The target is methylated-DNA--protein-cysteine methyltransferase from Pseudomonadota.

Target sequence: MTASTQQCDISWAQLDSPIGRLTILANSGGITEIRFPNNSAALSTQSKHKNKWLNQAIEQLNTYFDGYLKTFDLPLSLHGTDFQNGVWAQLQKVTHGTTASYGQIAAALGKPKAARAVGMANNKNRIPIIIPCHRIIGSDGSLTGFAGGLETKRWLLRHEGISVEDE

Starting binder sequence: DIEELLEDFEEDLVRIVVRQFKLFVERLEERRRRNRRRGRGGLSREELEEEYEAFIKNLFKALMRALERHAKALIEILANQ

All structures and binding effects described here were computed, and none was measured.

The first mutant carried N58K, and its predicted binding was greatly reduced. Asn58, on the binder's second helix, had rested against Tyr68 in a target loop. With lysine there, the complex could not be modelled reliably. A long, flexible, charged side chain may be a poor partner for that aromatic ring.

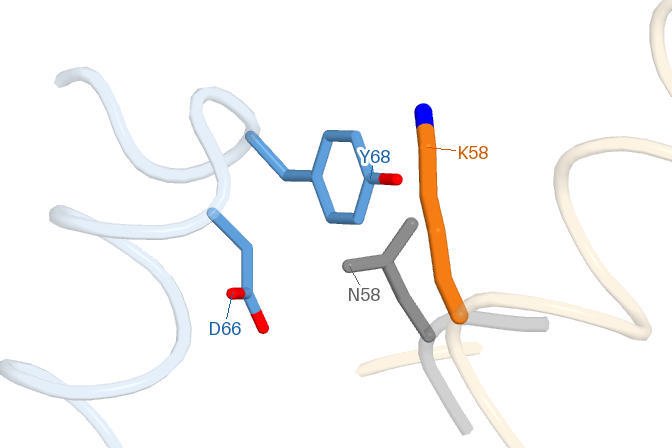
N58K near target Asp66 and Tyr68, with the old side chain in gray, the new one in orange and the target's residues in blue. These views use one predicted model apiece and draw its polar contacts as dashes; the description keeps to bonds found in a majority of the models.

A54L, R65L and I77L together ranked far lower than the starting design. Binder Ala54 had lain against target Tyr68, while Arg65 had leaned on target Asn62 and formed a salt bridge with Asp66. Ile77 had no lasting contact. No dependable binding mode emerged. Leucine cannot form that salt bridge, though the mutations' separate effects are unknown.

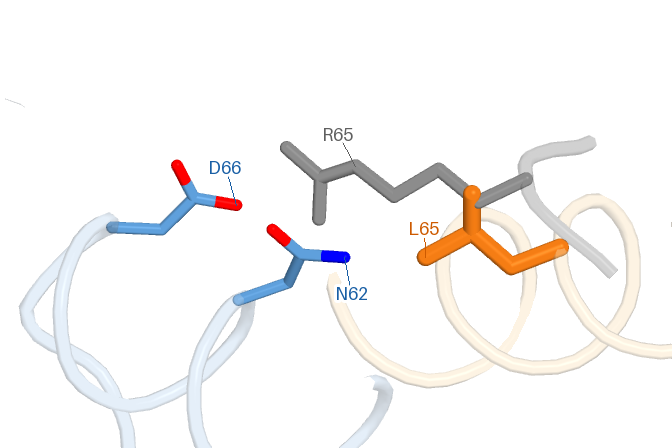
R65L beside target Asn62 and Asp66.

F24V, on the first helix, was predicted to diminish binding. Both phenylalanine and valine only grazed target Tyr68, but contacts shifted elsewhere. Binder Lys61 gained a salt bridge with target Asp66, while Arg19 lost its bridge to Asp73, Gln20 its hydrogen bond to Glu59, and Leu23 its contact with Leu69. The small, branched valine may have supported the surrounding binder residues less well.

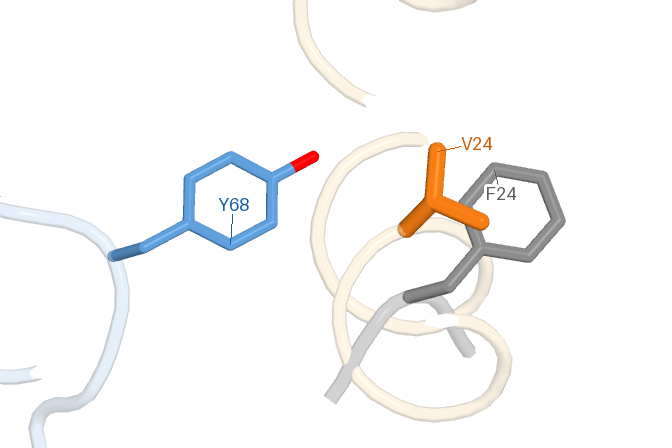
F24V with target Tyr68.

With R19A, predicted binding improved, and this mutant became the best design so far. Binder Arg19 had formed salt bridges with target Glu59 and Asp73 and lain against Gln60. Alanine made no lasting contact, and neighboring Gln20 also lost its hydrogen bond to Glu59. These losses do not explain the gain, but they suggest that an attractive-looking salt bridge can be dispensable.

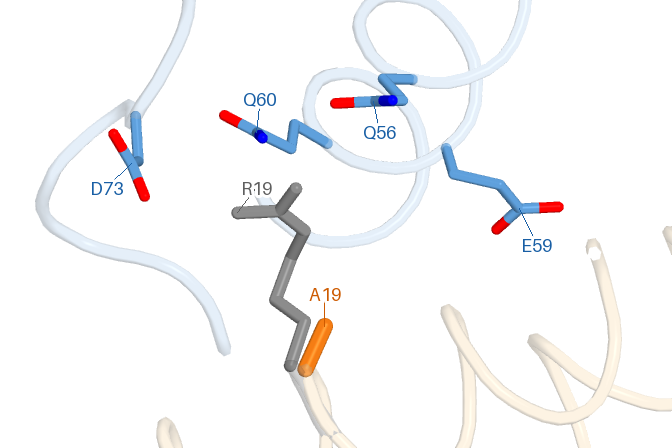
R19A with target Gln56, Glu59, Gln60 and Asp73.

The D12F mutant scored far below the R19A design. Binder Asp12, on the first helix, had only brushed target Asn55, yet phenylalanine left the binder without a reliable placement. A large nonpolar ring may fit badly beside this polar stretch of target helix.

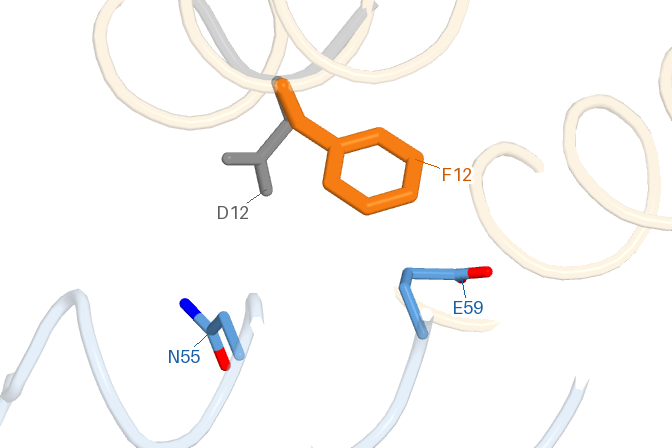
D12F, laid onto the earlier design's pose, near target Asn55 and Glu59.

R33E left predicted binding essentially unchanged and was not kept. Neither arginine nor glutamate at this first-helix position had a persistent contact with the target, which probably explains why reversing the charge mattered so little.

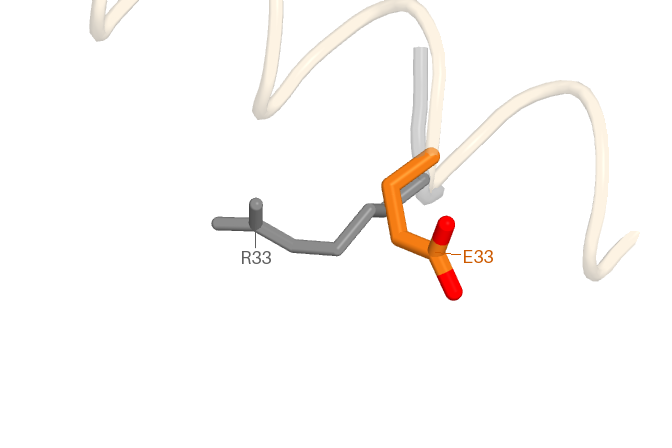
R33E, with no target residue close enough to be drawn.

Next came Q20H, L23I and R27N, all on the first helix. This mutant was predicted to bind more tightly and became the best design so far. Binder Gln20 had hydrogen-bonded to target Thr63, whereas histidine settled against Tyr68. Ile23 kept leucine's contacts with target Tyr68 and Leu69. Arg27 had lain against Tyr68 and hydrogen-bonded to its backbone, but also sat near the like-charged target Lys70; asparagine only skimmed Tyr68. On the second helix, binder Arg65 gained a hydrogen bond to Thr63.

Histidine's ring against the tyrosine, relief of charge repulsion and the new hydrogen bond could each have helped, but no single mutation can be credited.

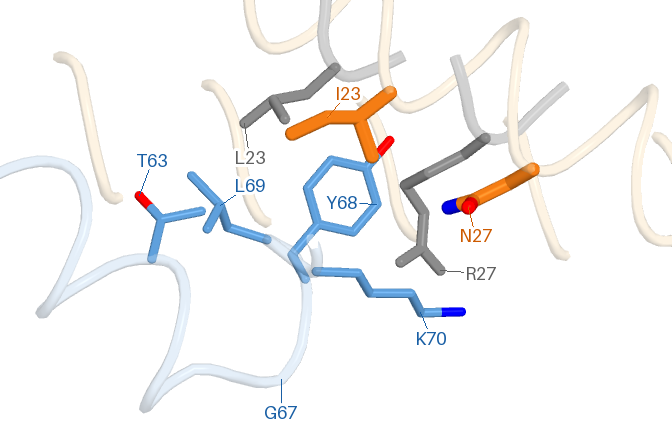
L23I and R27N with target Thr63, Gly67, Tyr68, Leu69 and Lys70.

Combining R15H, I16L and I23L was predicted to weaken binding sharply. Binder His15 kept arginine's contact with target Gln56 and added a hydrogen bond to it, and Leu16 sat against Glu59 as isoleucine had. Leu23 still met target Tyr68 but no longer reached Leu69. That loss may have mattered, although leucine had reached both in the starting design, so the drop cannot be pinned on I23L alone.

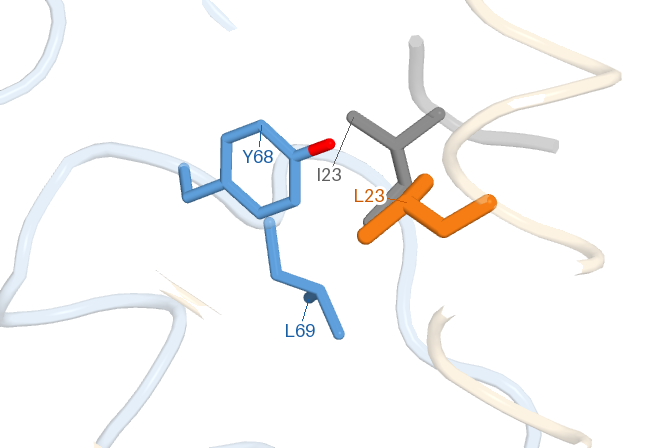
I23L with target Tyr68 and Leu69.

A19R, which restored the original arginine, ranked about level with the best design so far. Where alanine had made no lasting contact, Arg19 formed a salt bridge with target Glu59 and lay against Gln60. Meanwhile, binder Arg65 lost its hydrogen bond to target Thr63, so gains and losses may have cancelled. Arginine again offered no advantage, and Ala19 stayed.

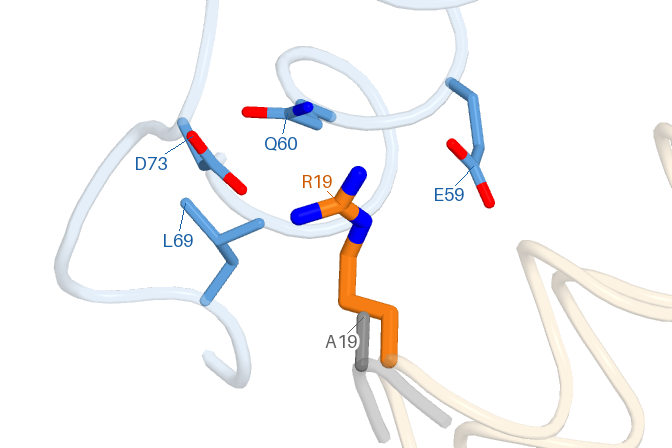
A19R with target Glu59, Gln60, Leu69 and Asp73.

The single mutation R65Q greatly reduced predicted binding. Binder Arg65 had rested on target Asn62, hydrogen-bonded to Thr63 and paired with Asp66. The shorter, neutral glutamine kept only a faint touch on Asn62. Binder Lys61 picked up a salt bridge with Asp66 and Ala54 met Tyr68, but these did not compensate. Arginine's reach and its charged, hydrogen-bonding tip seem to be what suit this part of the target helix.

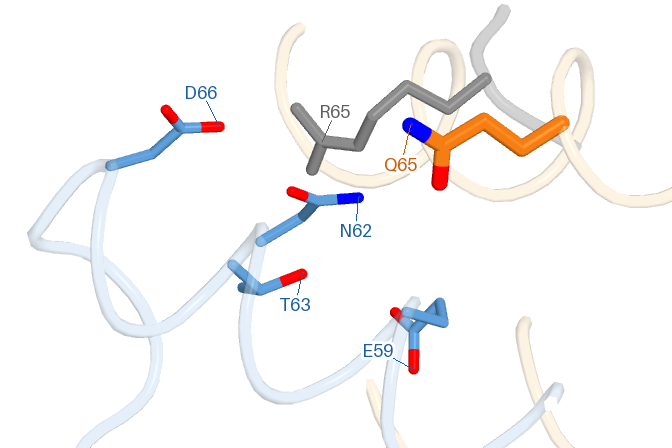
R65Q with target Glu59, Asn62, Thr63 and Asp66.

A mutant with D12E, I23M and R65V also ranked far lower, and no trustworthy complex was obtained. Binder Asp12 had no lasting contact by this stage, Ile23 had covered target Tyr68 and Leu69, and Arg65 had engaged Asn62, Thr63 and Asp66. Given the R65Q result, replacing arginine with a short, nonpolar valine is a plausible cause, though the other mutations may have contributed.

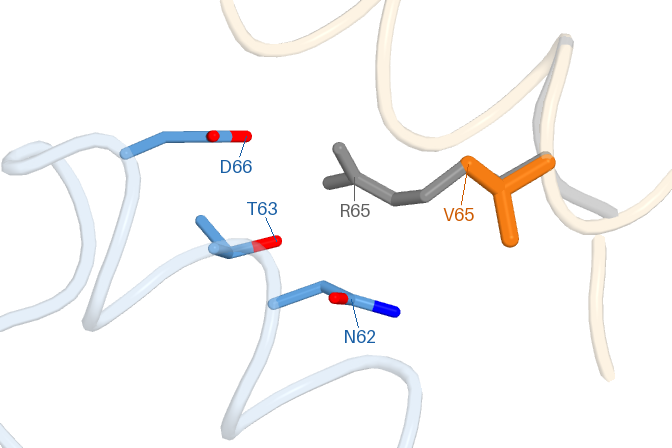
R65V, laid onto the earlier design's pose, with target Asn62, Thr63 and Asp66.

On its own, I23A was predicted to make binding much weaker. Alanine still touched target Tyr68 but lost isoleucine's contact with Leu69, and a new contact between binder Phe55 and Tyr68 did not make up the difference. A methyl group is probably too small to cover both of these hydrophobic loop residues.

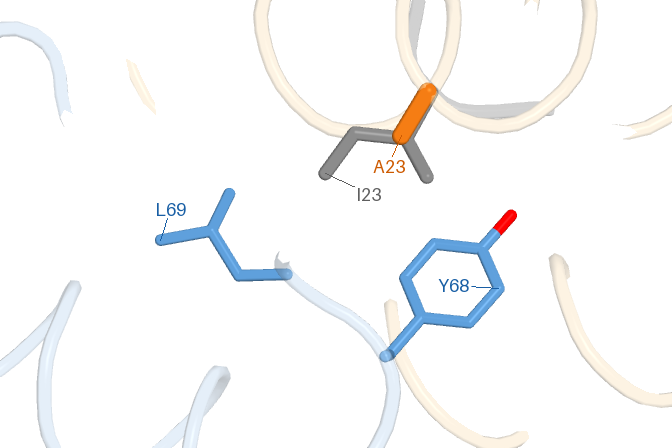
I23A with target Tyr68 and Leu69.

For F24L, predicted binding was about the same, and Phe24 was retained. Leucine, like phenylalanine, made only glancing contact with target Tyr68. Set beside the earlier drop with valine, this suggests that the position needs enough hydrophobic bulk or a helix-friendly shape, but no aromatic ring.

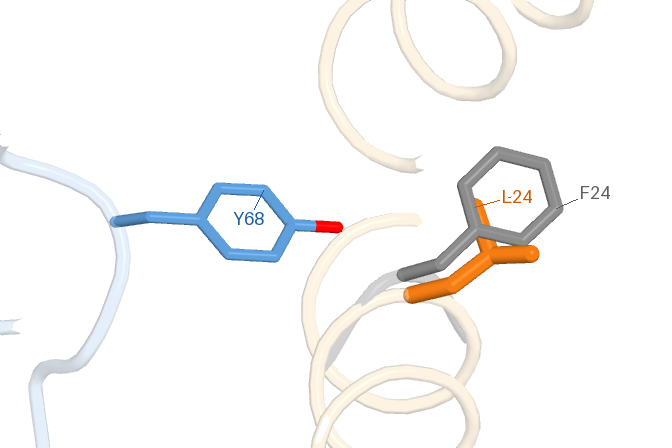
F24L with target Tyr68.

N58H scored neither clearly above nor below the best design so far and was not carried forward. Histidine kept asparagine's contact with target Tyr68 and also lay against Asp66. Both side chains have flat, polar, largely uncharged ends, which may explain why they were tolerated where lysine had not been.

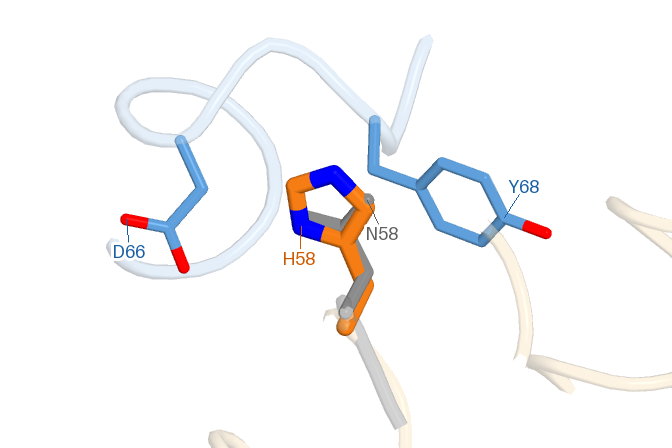
N58H with target Asp66 and Tyr68.

E30R, R65D and R69M together were predicted to diminish binding severely. Binder Glu30 had no persistent contact, Arg69 had rested on target Asn55, and Arg65 had engaged Asn62, Thr63 and Asp66. The mutant could not be placed on the target with confidence. Aspartate at position 65 would replace a salt bridge with a negative charge facing target Asp66, a likely penalty, although it was not tested alone.

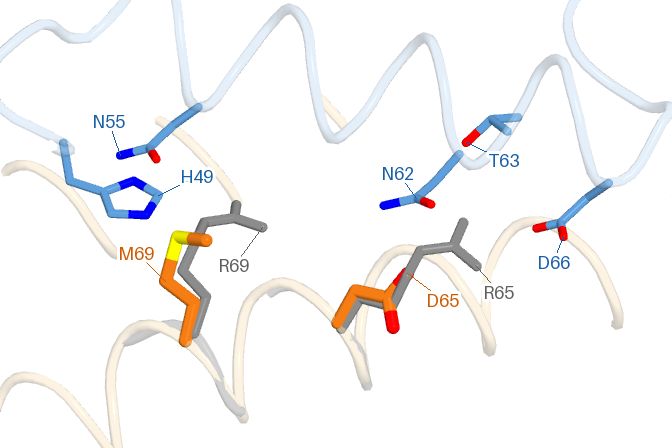
R65D and R69M, laid onto the earlier design's pose, with target His49, Asn55, Asn62, Thr63 and Asp66.

The best design overall carried R19A, Q20H, L23I and R27N. It ranked far higher than the starting design, and its interface was predicted with confidence.

Final binder sequence: DIEELLEDFEEDLVRIVVAHFKIFVENLEERRRRNRRRGRGGLSREELEEEYEAFIKNLFKALMRALERHAKALIEILANQ

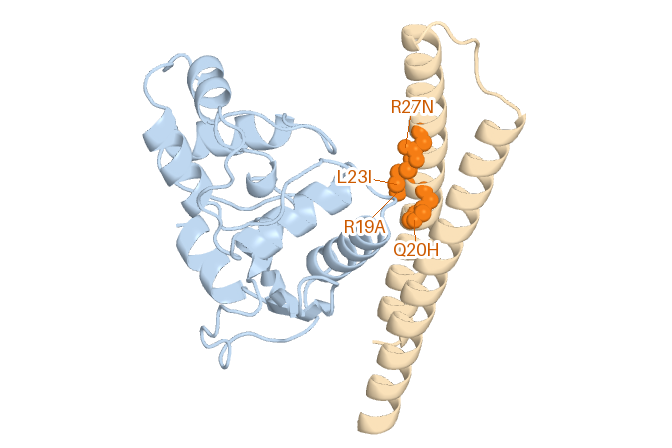
The whole final complex, with the target in pale blue, the binder in pale orange and the side chains that differ from the start as orange spheres.

For this target, the predictions favor a binder that engages both the polar helix running through Asn55 to Asp66 and the loop bearing Tyr68 and Leu69. At the helix, they favor arginine at binder position 65, reaching target Asn62, Thr63 and Asp66; every mutant that replaced it ranked far lower. Binder Arg15, Ile16 and Arg69 rested on target Gln56, Glu59 and Asn55, respectively, though none was varied alone.

At the loop, the predictions favor a hydrophobic side chain at binder position 23 large enough to cover Tyr68 and Leu69, as isoleucine did. His20 and a compact polar residue at position 58, asparagine or histidine, completed the setting around Tyr68. His20, Ile23 and Asn27 were favored as a set, and position 24 accepted phenylalanine or leucine.

The predictions weigh against phenylalanine at binder position 12, alanine at 23, valine at 24, lysine at 58 and giving up Arg65. They offered no reward for salt bridges from position 19, where alanine did at least as well as arginine.